Client: My target is a bacterial mobilisation domain-containing protein from Legionella. What is its binding site like?

Consultant: It is a largely helical surface, with many hydrophobic side chains among polar and charged ones. All structures and outcomes here are computed predictions, not measurements.

Client: The target sequence is: MIKTKSMRIRLTEEEWSGADSASISLFGRPNKSRLMRKLLRDYIGMGPDLTDEEMTAFREAIRQLTGMARNLNQITARMNSDNKQNSPLSPEYIKRLSSLVREVNEQLKGYVSHTVNRYQEVVNHGKRS

My starting minibinder, of 83 residues, is: MTEEEVDKMFDTVEKATLEELEKLEKAYDEAVKKSGKPNKLMKRLIKLLFEIMKEGGESEEKKLAVKIIKTLMFTVMMMELFA

The two are predicted to dock like this:
Amino acid sequence: MIKTKSMRIRLTEEEWSGADSASISLFGRPNKSRLMRKLLRDYIGMGPDLTDEEMTAFREAIRQLTGMARNLNQITARMNSDNKQNSPLSPEYIKRLSSLVREVNEQLKGYVSHTVNRYQEVVNHGKRS
Amino acid sequence: MTEEEVDKMFDTVEKATLEELEKLEKAYDEAVKKSGKPNKLMKRLIKLLFEIMKEGGESEEKKLAVKIIKTLMFTVMMMELFA
């Protein structure tokens, strides 16, 4: 999305320095504009504004987590077949781990969709993988 | 982030000692106090990690579970940085 509007704000010296410090802590470099956009987007519920590099990293993480979910399903299948290679993990442990993989993956997908923000995409159909 | 970069981070986290993981949990709790936004996903992940690390043995399934947990912890921390 192309940014076409701007605004100016005046800050005290303490606010100016604090914004630099906060942006360094959050982004690894000073960037007050990015900080203000993040705070605004958080307040109005639009979600994070990822760079192209961050978007690529998050899409890759989604792919890796999806593959890990398949591996957990394979572990469950081996536990059921029990042919001399028993898992030391309980089925309840694997279920808890699978739930977390899905929950994290859903949040990650939400971050990606909020960043592709031409129409303020809303997952209003409840479709989550 | 590339598949190779994810694998490097996973290898780094996999080699962490229990002492280093405890320090990570403490640092995370302090960061949550400052932000005021506790993340219950991280607490659940740390608990699962401690539970599996206390079990003896080095089965293939344990190694995979540890790898998944550490990757999830890293992903949650990255989401906290960018959210």
């Amino acid at each position: 999305m192309i940014k076409t509007k701007s605004m100016r704000i005046r800050l005290t010296e303490e606010e100016w320095s604090g914004a630099d410090s906060a942006s360094i802590s959050l982004f690894g470099r000073p960037n007050k504009s990015r900080l203000m956009r993040k705070l605004l987007r958080d307040y109005i519920g639009m979600g994070p504004d990822l760079t192209d590099e961050e978007m690529t990293a998050f899409r890759e993480a989604i792919r890796q987590l999806t593959g890990m979910a398949r591996n957990l399903n394979q572990i469950t299948a081996r536990m059921n077949s029990d042919n001399k290679q028993n898992s030391p993990l309980s089925p309840e442990y694997i279920k808890r781990l699978s739930s977390l993989v899905r929950e994290v993956n859903e949040q990650l997908k939400g971050y990606v969709s909020h960043t592709v923000n031409r129409y303020q995409e809303v997952v209003n159909h409840g479709k989550r993988s | 982030m590339t598949e190779e970069e994810v694998d490097k981070m996973f290898d780094t986290v996999e080699k962490a000692t229990l002492e280093e993981l405890e320090k990570l949990e403490k640092a995370y709790d302090e960061a949550v106090k400052k932000s005021g936004k506790p993340n219950k996903l991280m607490k659940r992940l740390i608990k699962l990690l401690f539970e599996i690390m206390k079990e003896g043995g080095e089965s293939e399934e344990k190694k995979l579970a540890v790898k998944i947990i550490k990757t999830l912890m890293f992903t949650v921390m990255m989401m906290e940085l960018f959210a």

Every swap is in the binder. What about p.Leu48Gln/p.Ala65Phe/p.Leu72Trp?

Consultant: Binder Leu48, on helix 3, lies against target Tyr93, Arg96, Leu97 and Leu100. On helix 4, Ala65 makes little contact, while Leu72 nestles among target Leu65, Leu100, Val101 and Val104. The variant is predicted to bind far worse, with no reliable pose. Crowding by tryptophan or glutamine's polarity could be responsible.

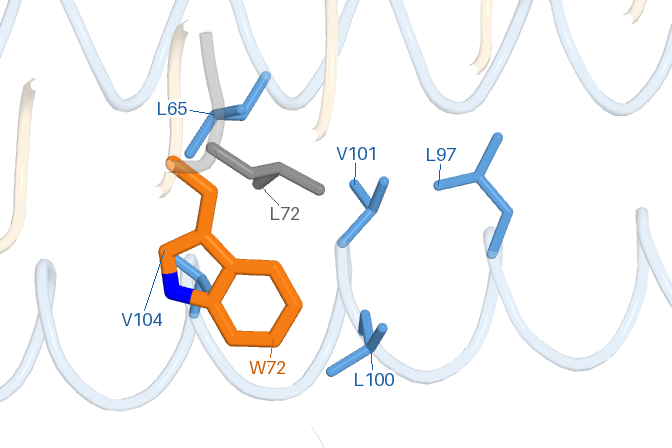
The p.Leu72Trp swap on the earlier pose, old side chain gray and new orange, with target Leu65, Leu100 and Val104 in blue. Dashes in these pictures mark polar contacts in a single prediction; the text goes by what most predictions agree on, which may be fewer bonds.

Client: And p.Glu51Arg/p.Glu55Tyr/p.Leu72Lys?

Consultant: On helix 3, Glu51 forms a salt bridge with target Arg96, and Glu55 grazes target Pro88 and Leu89; Leu72 fills its hydrophobic pocket. This scores far below the start and cannot be placed confidently. Burying lysine is probably costly, and arginine may repel target Arg96.

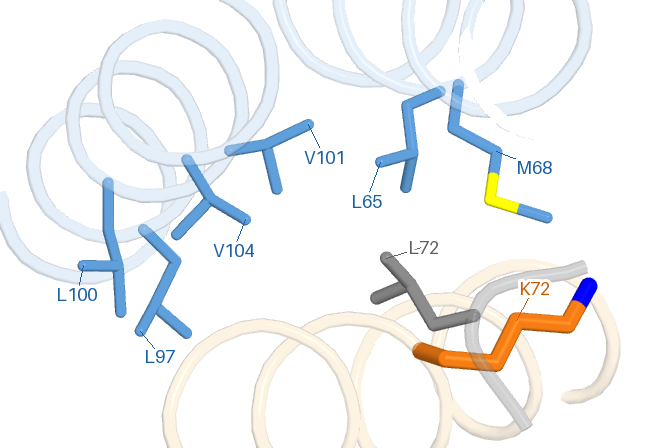
The p.Leu72Lys swap among target Leu65, Leu97 and Val101.

Client: How does p.Leu72Met/p.Thr75Ala fare?

Consultant: Binder Thr75, a turn beyond the pocket residue Leu72, touches target Val104 and Leu108. The pair is predicted to bind better and becomes the incumbent, the design later swaps build on. Met72 keeps leucine's partners, Ala75 keeps target Leu108, and binder Thr71 gains target Leu65. A flexible chain beside a smaller neighbour may seat the helix better, though neither swap is isolated.

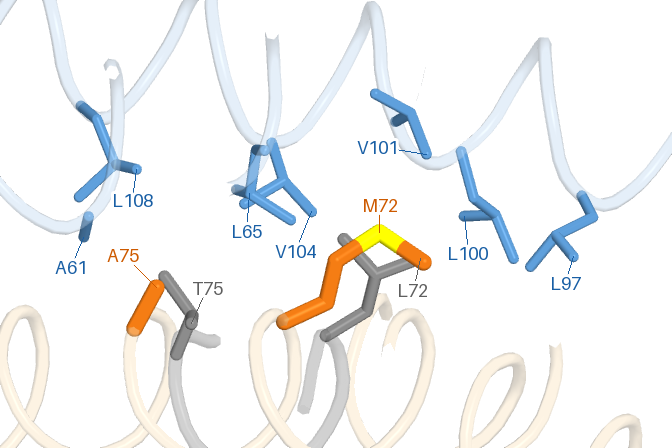
The p.Leu72Met/p.Thr75Ala swaps with target Leu65, Val104 and Leu108.

Client: What about p.Ile52Val?

Consultant: Ile52, on helix 3, rests on target Leu89 and Tyr93. The variant scores about level with the incumbent, which stays. Valine reaches both partners, so the extra carbon seems dispensable.

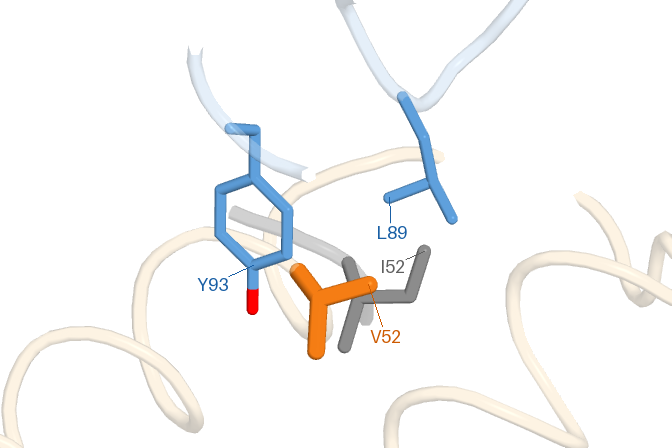
The p.Ile52Val swap, old binder overlaid on the new pose, beside target Leu89 and Tyr93.

Client: And p.Glu51Arg/p.Met72Ile/p.Met79Gln?

Consultant: Binder Glu51 pairs with target Arg96, Met72 occupies the pocket, and Met79, further along helix 4, meets target Phe58, Gln107, Leu108 and Tyr111. Predicted binding is far worse, without a dependable pose. Charge reversal, branching in the pocket and an amide against aromatic rings are all plausible causes.

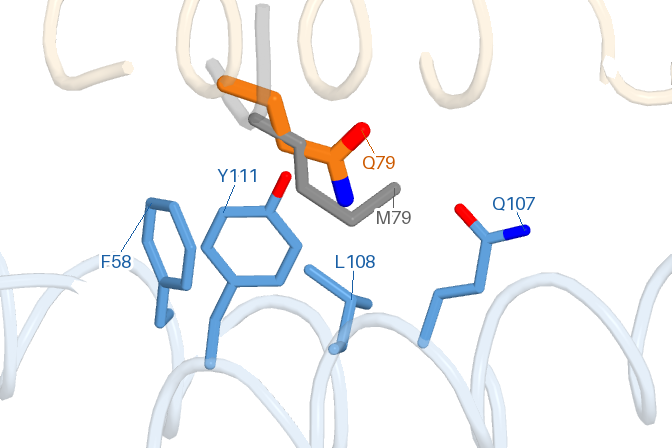
The p.Met79Gln swap on the earlier pose, with target Phe58, Leu108 and Tyr111.

Client: What does p.Thr71Ile do?

Consultant: Thr71, midway along helix 4, contacts target Leu65 and Met68. The variant scores below the incumbent. Isoleucine keeps both partners, while target Tyr93 trades a hydrogen bond with binder Leu48's backbone for one with binder Glu55. The added bulk may nudge the binder's position.

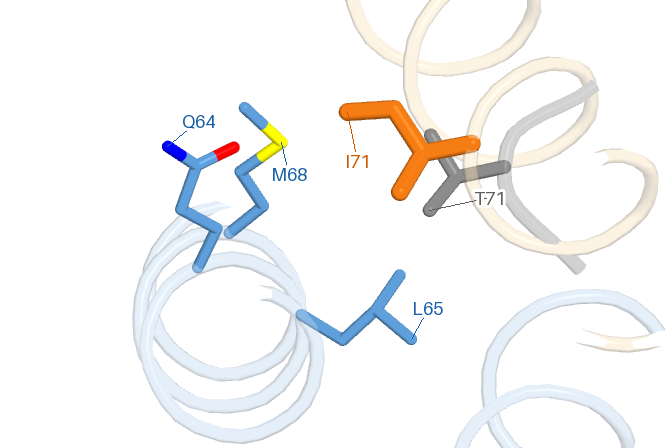
The p.Thr71Ile swap near target Gln64, Leu65 and Met68.

Client: And p.Glu55Pro/p.Leu64Asn/p.Met72Arg?

Consultant: Binder Glu55 skims target Pro88, Leu64 on helix 4 touches target Asn71 and Leu72, and binder Met72 sits in the pocket. This is predicted to bind far worse, and no convincing complex emerges. Proline may disrupt helix 3, asparagine sacrifices hydrophobic surface, and arginine would bury a charge.

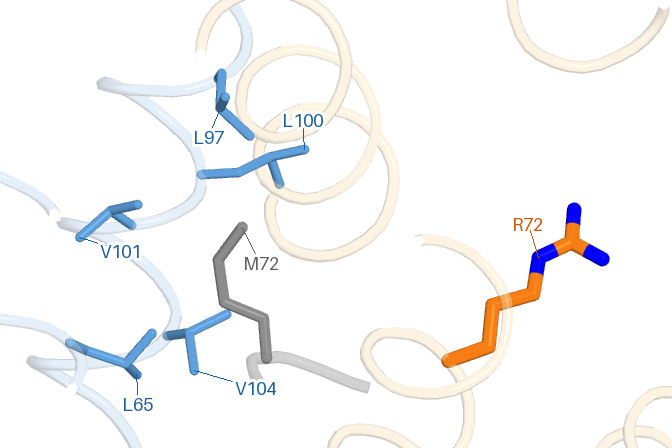
The p.Met72Arg swap on the earlier pose, among target Leu65, Leu100 and Val104.

Client: What about p.Glu61Asp?

Consultant: In the incumbent, Glu61, early in helix 4, leans on target Ile75 and Leu89. The variant scores above it and takes its place. Aspartate keeps both contacts and restores a salt bridge to target Arg78 that the starting design had. The shorter chain probably positions the charge better.

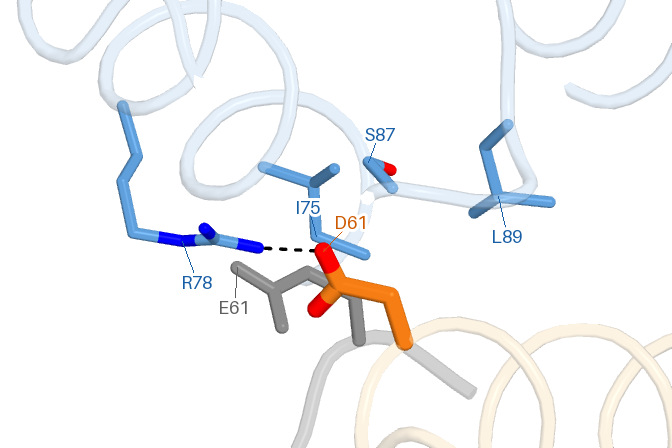
The p.Glu61Asp swap with target Ile75, Arg78 and Leu89.

Client: How about p.Leu41Met/p.Leu48Arg/p.Ile68Lys?

Consultant: Binder Leu41, on helix 3, makes only glancing contact; Leu48 covers target Tyr93, Arg96 and Leu97; and Ile68, on helix 4, meets target Met68, Leu72 and Leu97. The variant falls far below the incumbent, with no trustworthy pose. Two positive charges on largely hydrophobic ground are the likely trouble.

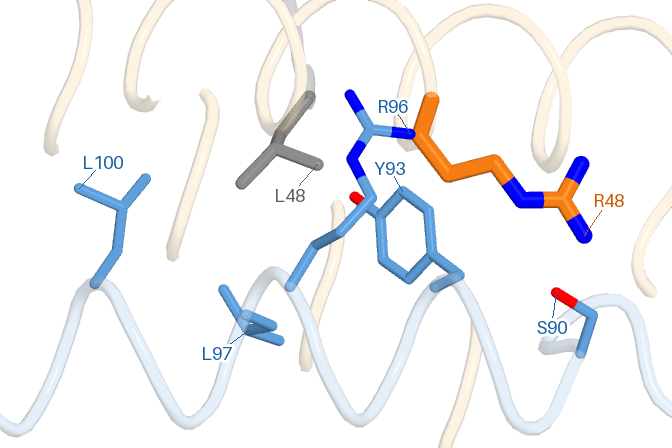
The p.Leu48Arg swap on the earlier pose, beside target Tyr93, Arg96 and Leu97.

Client: And p.Lys67Leu?

Consultant: Lys67, on helix 4, lies along target Met68. The variant is predicted to bind worse. Leucine keeps that contact, while the distant binder Met79 loses a backbone hydrogen bond to target Tyr111. The local contacts offer no explanation.

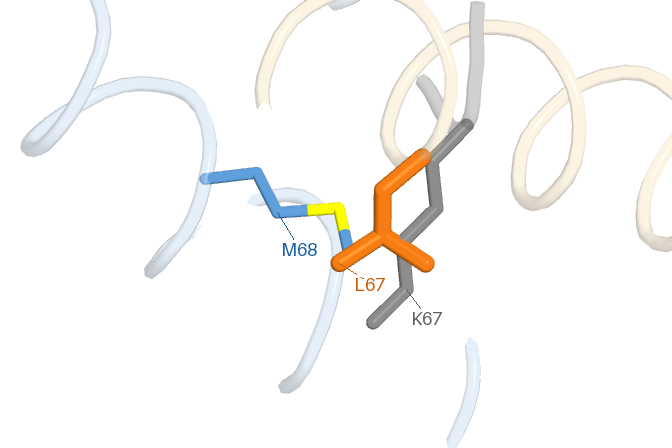
The p.Lys67Leu swap beside target Met68.

Client: What happens with p.Ile68Thr?

Consultant: Binder Ile68 touches target Met68, Leu72 and Leu97. Predicted binding is essentially unchanged, so the incumbent stays. Threonine retains only target Met68, but binder Ile69 picks up target Leu97, perhaps compensating.

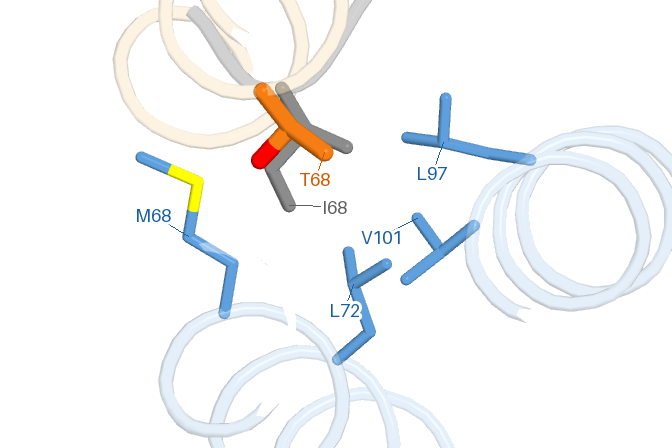
The p.Ile68Thr swap with target Met68, Leu72 and Leu97.

Client: And p.Leu64Tyr/p.Ile68Thr/p.Leu81Ala?

Consultant: Binder Leu64 now contacts target Asn71 and Ile75, Ile68 has the same partners as before, and Leu81 only brushes target Leu26, Phe27 and Arg34. The variant is predicted to bind better, and all three swaps enter the incumbent. Tyr64 spreads over target Met68, Asn71, Leu72 and Ile75, hydrogen bonding to that asparagine. Thr68 touches target Met68 and Leu97, while Ala81 stays peripheral. Tyrosine's broad ring and hydroxyl plausibly suit this mixed patch, but that swap is never tried alone.

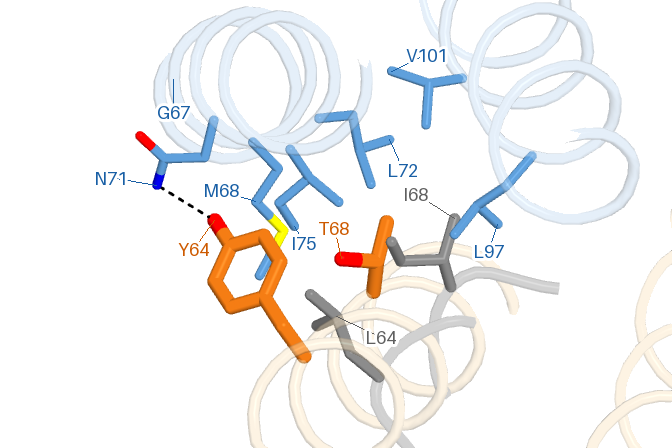
The p.Leu64Tyr/p.Ile68Thr swaps with target Met68, Asn71, Ile75 and Leu97.

Client: What about p.Phe74Lys?

Consultant: Phe74, on helix 4, has no lasting contact with the target. The variant scores on a par with the incumbent and is not kept. Lysine finds no steady partner either, which probably explains why a charge is tolerated.

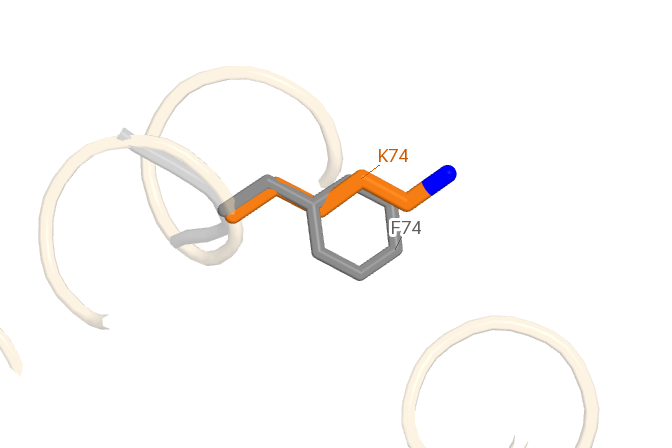
The p.Phe74Lys swap, with no target residue near enough to draw.

Client: How does p.Thr71Ile/p.Met79Gln compare?

Consultant: Binder Thr71 touches target Gln64, Leu65 and Met68. Binder Met79 sits among target Phe58, Gln107, Leu108 and Tyr111, with a backbone hydrogen bond to the tyrosine. The pair scores far below the incumbent and yields no credible pose. Isoleucine alone was less damaging earlier, suggesting that losing methionine's hydrophobic packing adds to the harm.

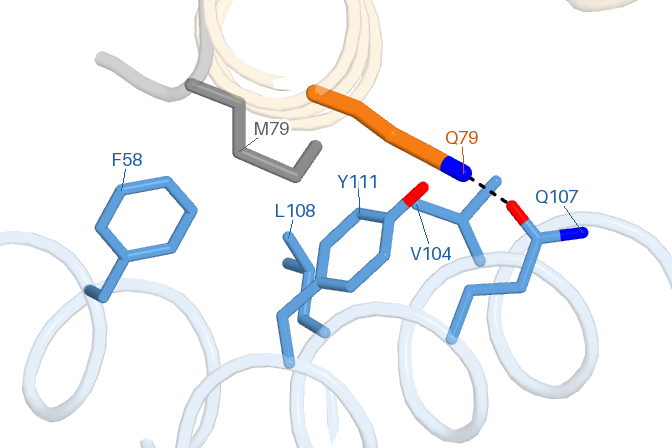
The p.Met79Gln swap among target Phe58, Leu108 and Tyr111.

Client: And p.Glu51Asp/p.Glu55Asp/p.Lys62Glu?

Consultant: Both binder glutamates rest on target Tyr93, with Glu55 hydrogen bonding to it and Glu51 bridging to target Arg96. Lys62 hardly reaches target Leu89. Predicted binding is far worse. Asp51 loses the bridge, Asp55 shifts to target Pro88, and Glu62 meets target Pro88 and Leu89 and hydrogen bonds to target Ser87. The aspartates may be too short, or Glu62 may draw the binder toward that loop.

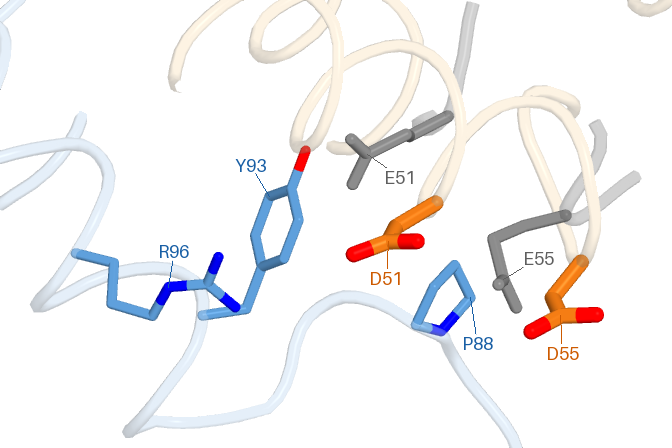
The p.Glu51Asp/p.Glu55Asp swaps with target Pro88, Tyr93 and Arg96.

Client: What about p.Asp61Glu/p.Thr68Glu/p.Ala83Val?

Consultant: Binder Asp61 bridges to target Arg78 and touches target Ile75 and Met79. Thr68 meets target Met68 and Leu97, and the terminal Ala83 makes a backbone hydrogen bond to target Arg34. This scores far below the incumbent. Both arginine links vanish, Glu61 touches only target Leu89, and Glu68 lies against target Met68 and Leu72. The lost links and a charge in hydrophobic surroundings could each contribute.

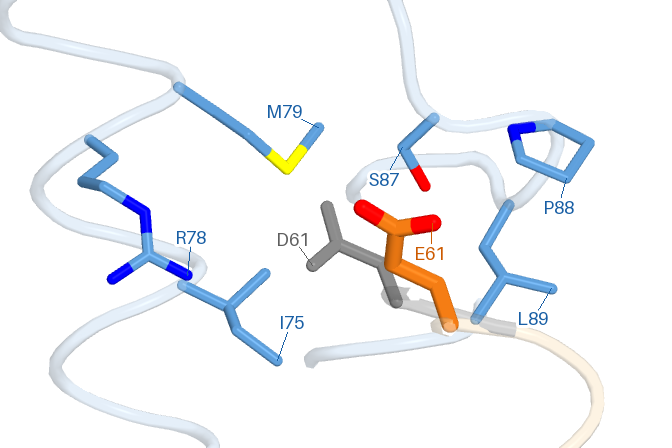
The p.Asp61Glu swap near target Ile75, Arg78 and Leu89.

Client: And p.Leu45Arg/p.Glu55Leu/p.Glu80Lys?

Consultant: Binder Leu45, on helix 3, touches target Leu100, Glu55 bonds to target Tyr93, and Glu80 grazes target Arg34. The variant is predicted to bind far worse, with its placement uncertain. Arginine would face a hydrophobic partner, leucine's side chain cannot hydrogen bond, and lysine might repel target Arg34.

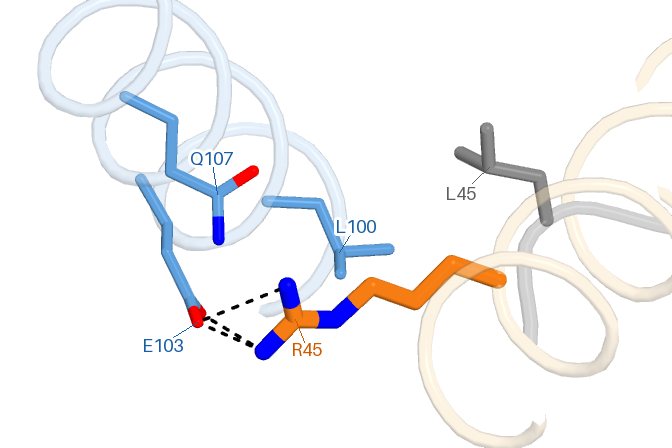
The p.Leu45Arg swap with target Leu100, Glu103 and Gln107.

Client: How about p.Lys62Leu/p.Phe82Trp?

Consultant: Binder Lys62 skims target Leu89, while Phe82, at the end of helix 4, fits against target Leu50, Glu54 and Phe58. The pair scores far below the incumbent. Leu62 remains marginal, and Trp82 exchanges target Leu50 for Ala57. The larger ring may fit poorly, though the two effects cannot be separated.

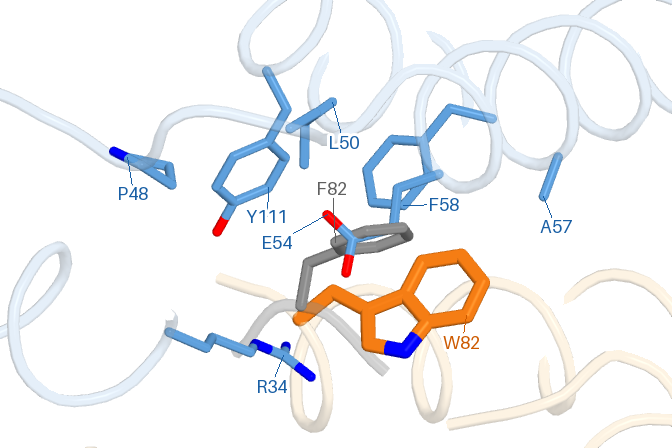
The p.Phe82Trp swap among target Leu50, Glu54, Ala57 and Phe58.

Client: Which design comes out best?

Consultant: The one carrying p.Glu61Asp/p.Leu64Tyr/p.Ile68Thr/p.Leu72Met/p.Thr75Ala/p.Leu81Ala. It is predicted to bind far better than the start, with a confidently modelled interface.

Its sequence is: MTEEEVDKMFDTVEKATLEELEKLEKAYDEAVKKSGKPNKLMKRLIKLLFEIMKEGGESEDKKYAVKTIKTMMFAVMMMEAFA

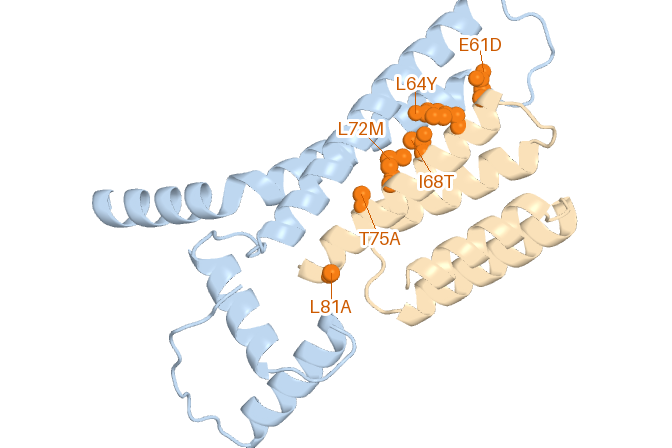
The whole final complex, target pale blue and binder pale orange, with side chains that differ from the start as orange spheres.

Client: So what does this target want from a binder?

Consultant: The predictions favor a hydrophobic stripe along binder helix 4: flexible Met72 in the pocket, small Ala75 beside it, and Met79 and Phe82 around target Phe58. Threonine is preferred to isoleucine at binder position 71, while either serves at 68. Helix 3 adds Leu45, Leu48 and isoleucine or valine at 52.

Around that core, they favor polar groups with suitable reach: binder Asp61 for target Arg78, Tyr64 for target Asn71, and glutamates at 51 and 55 for target Arg96 and Tyr93.

They disfavor leucine at binder position 67. Less certainly, because these swaps come in combinations, they argue against charges at 45, 48, 68 and 72, tryptophan at 72 or 82, and glutamine at 79. A new charge is tolerated at 74, which makes no steady contact with the target.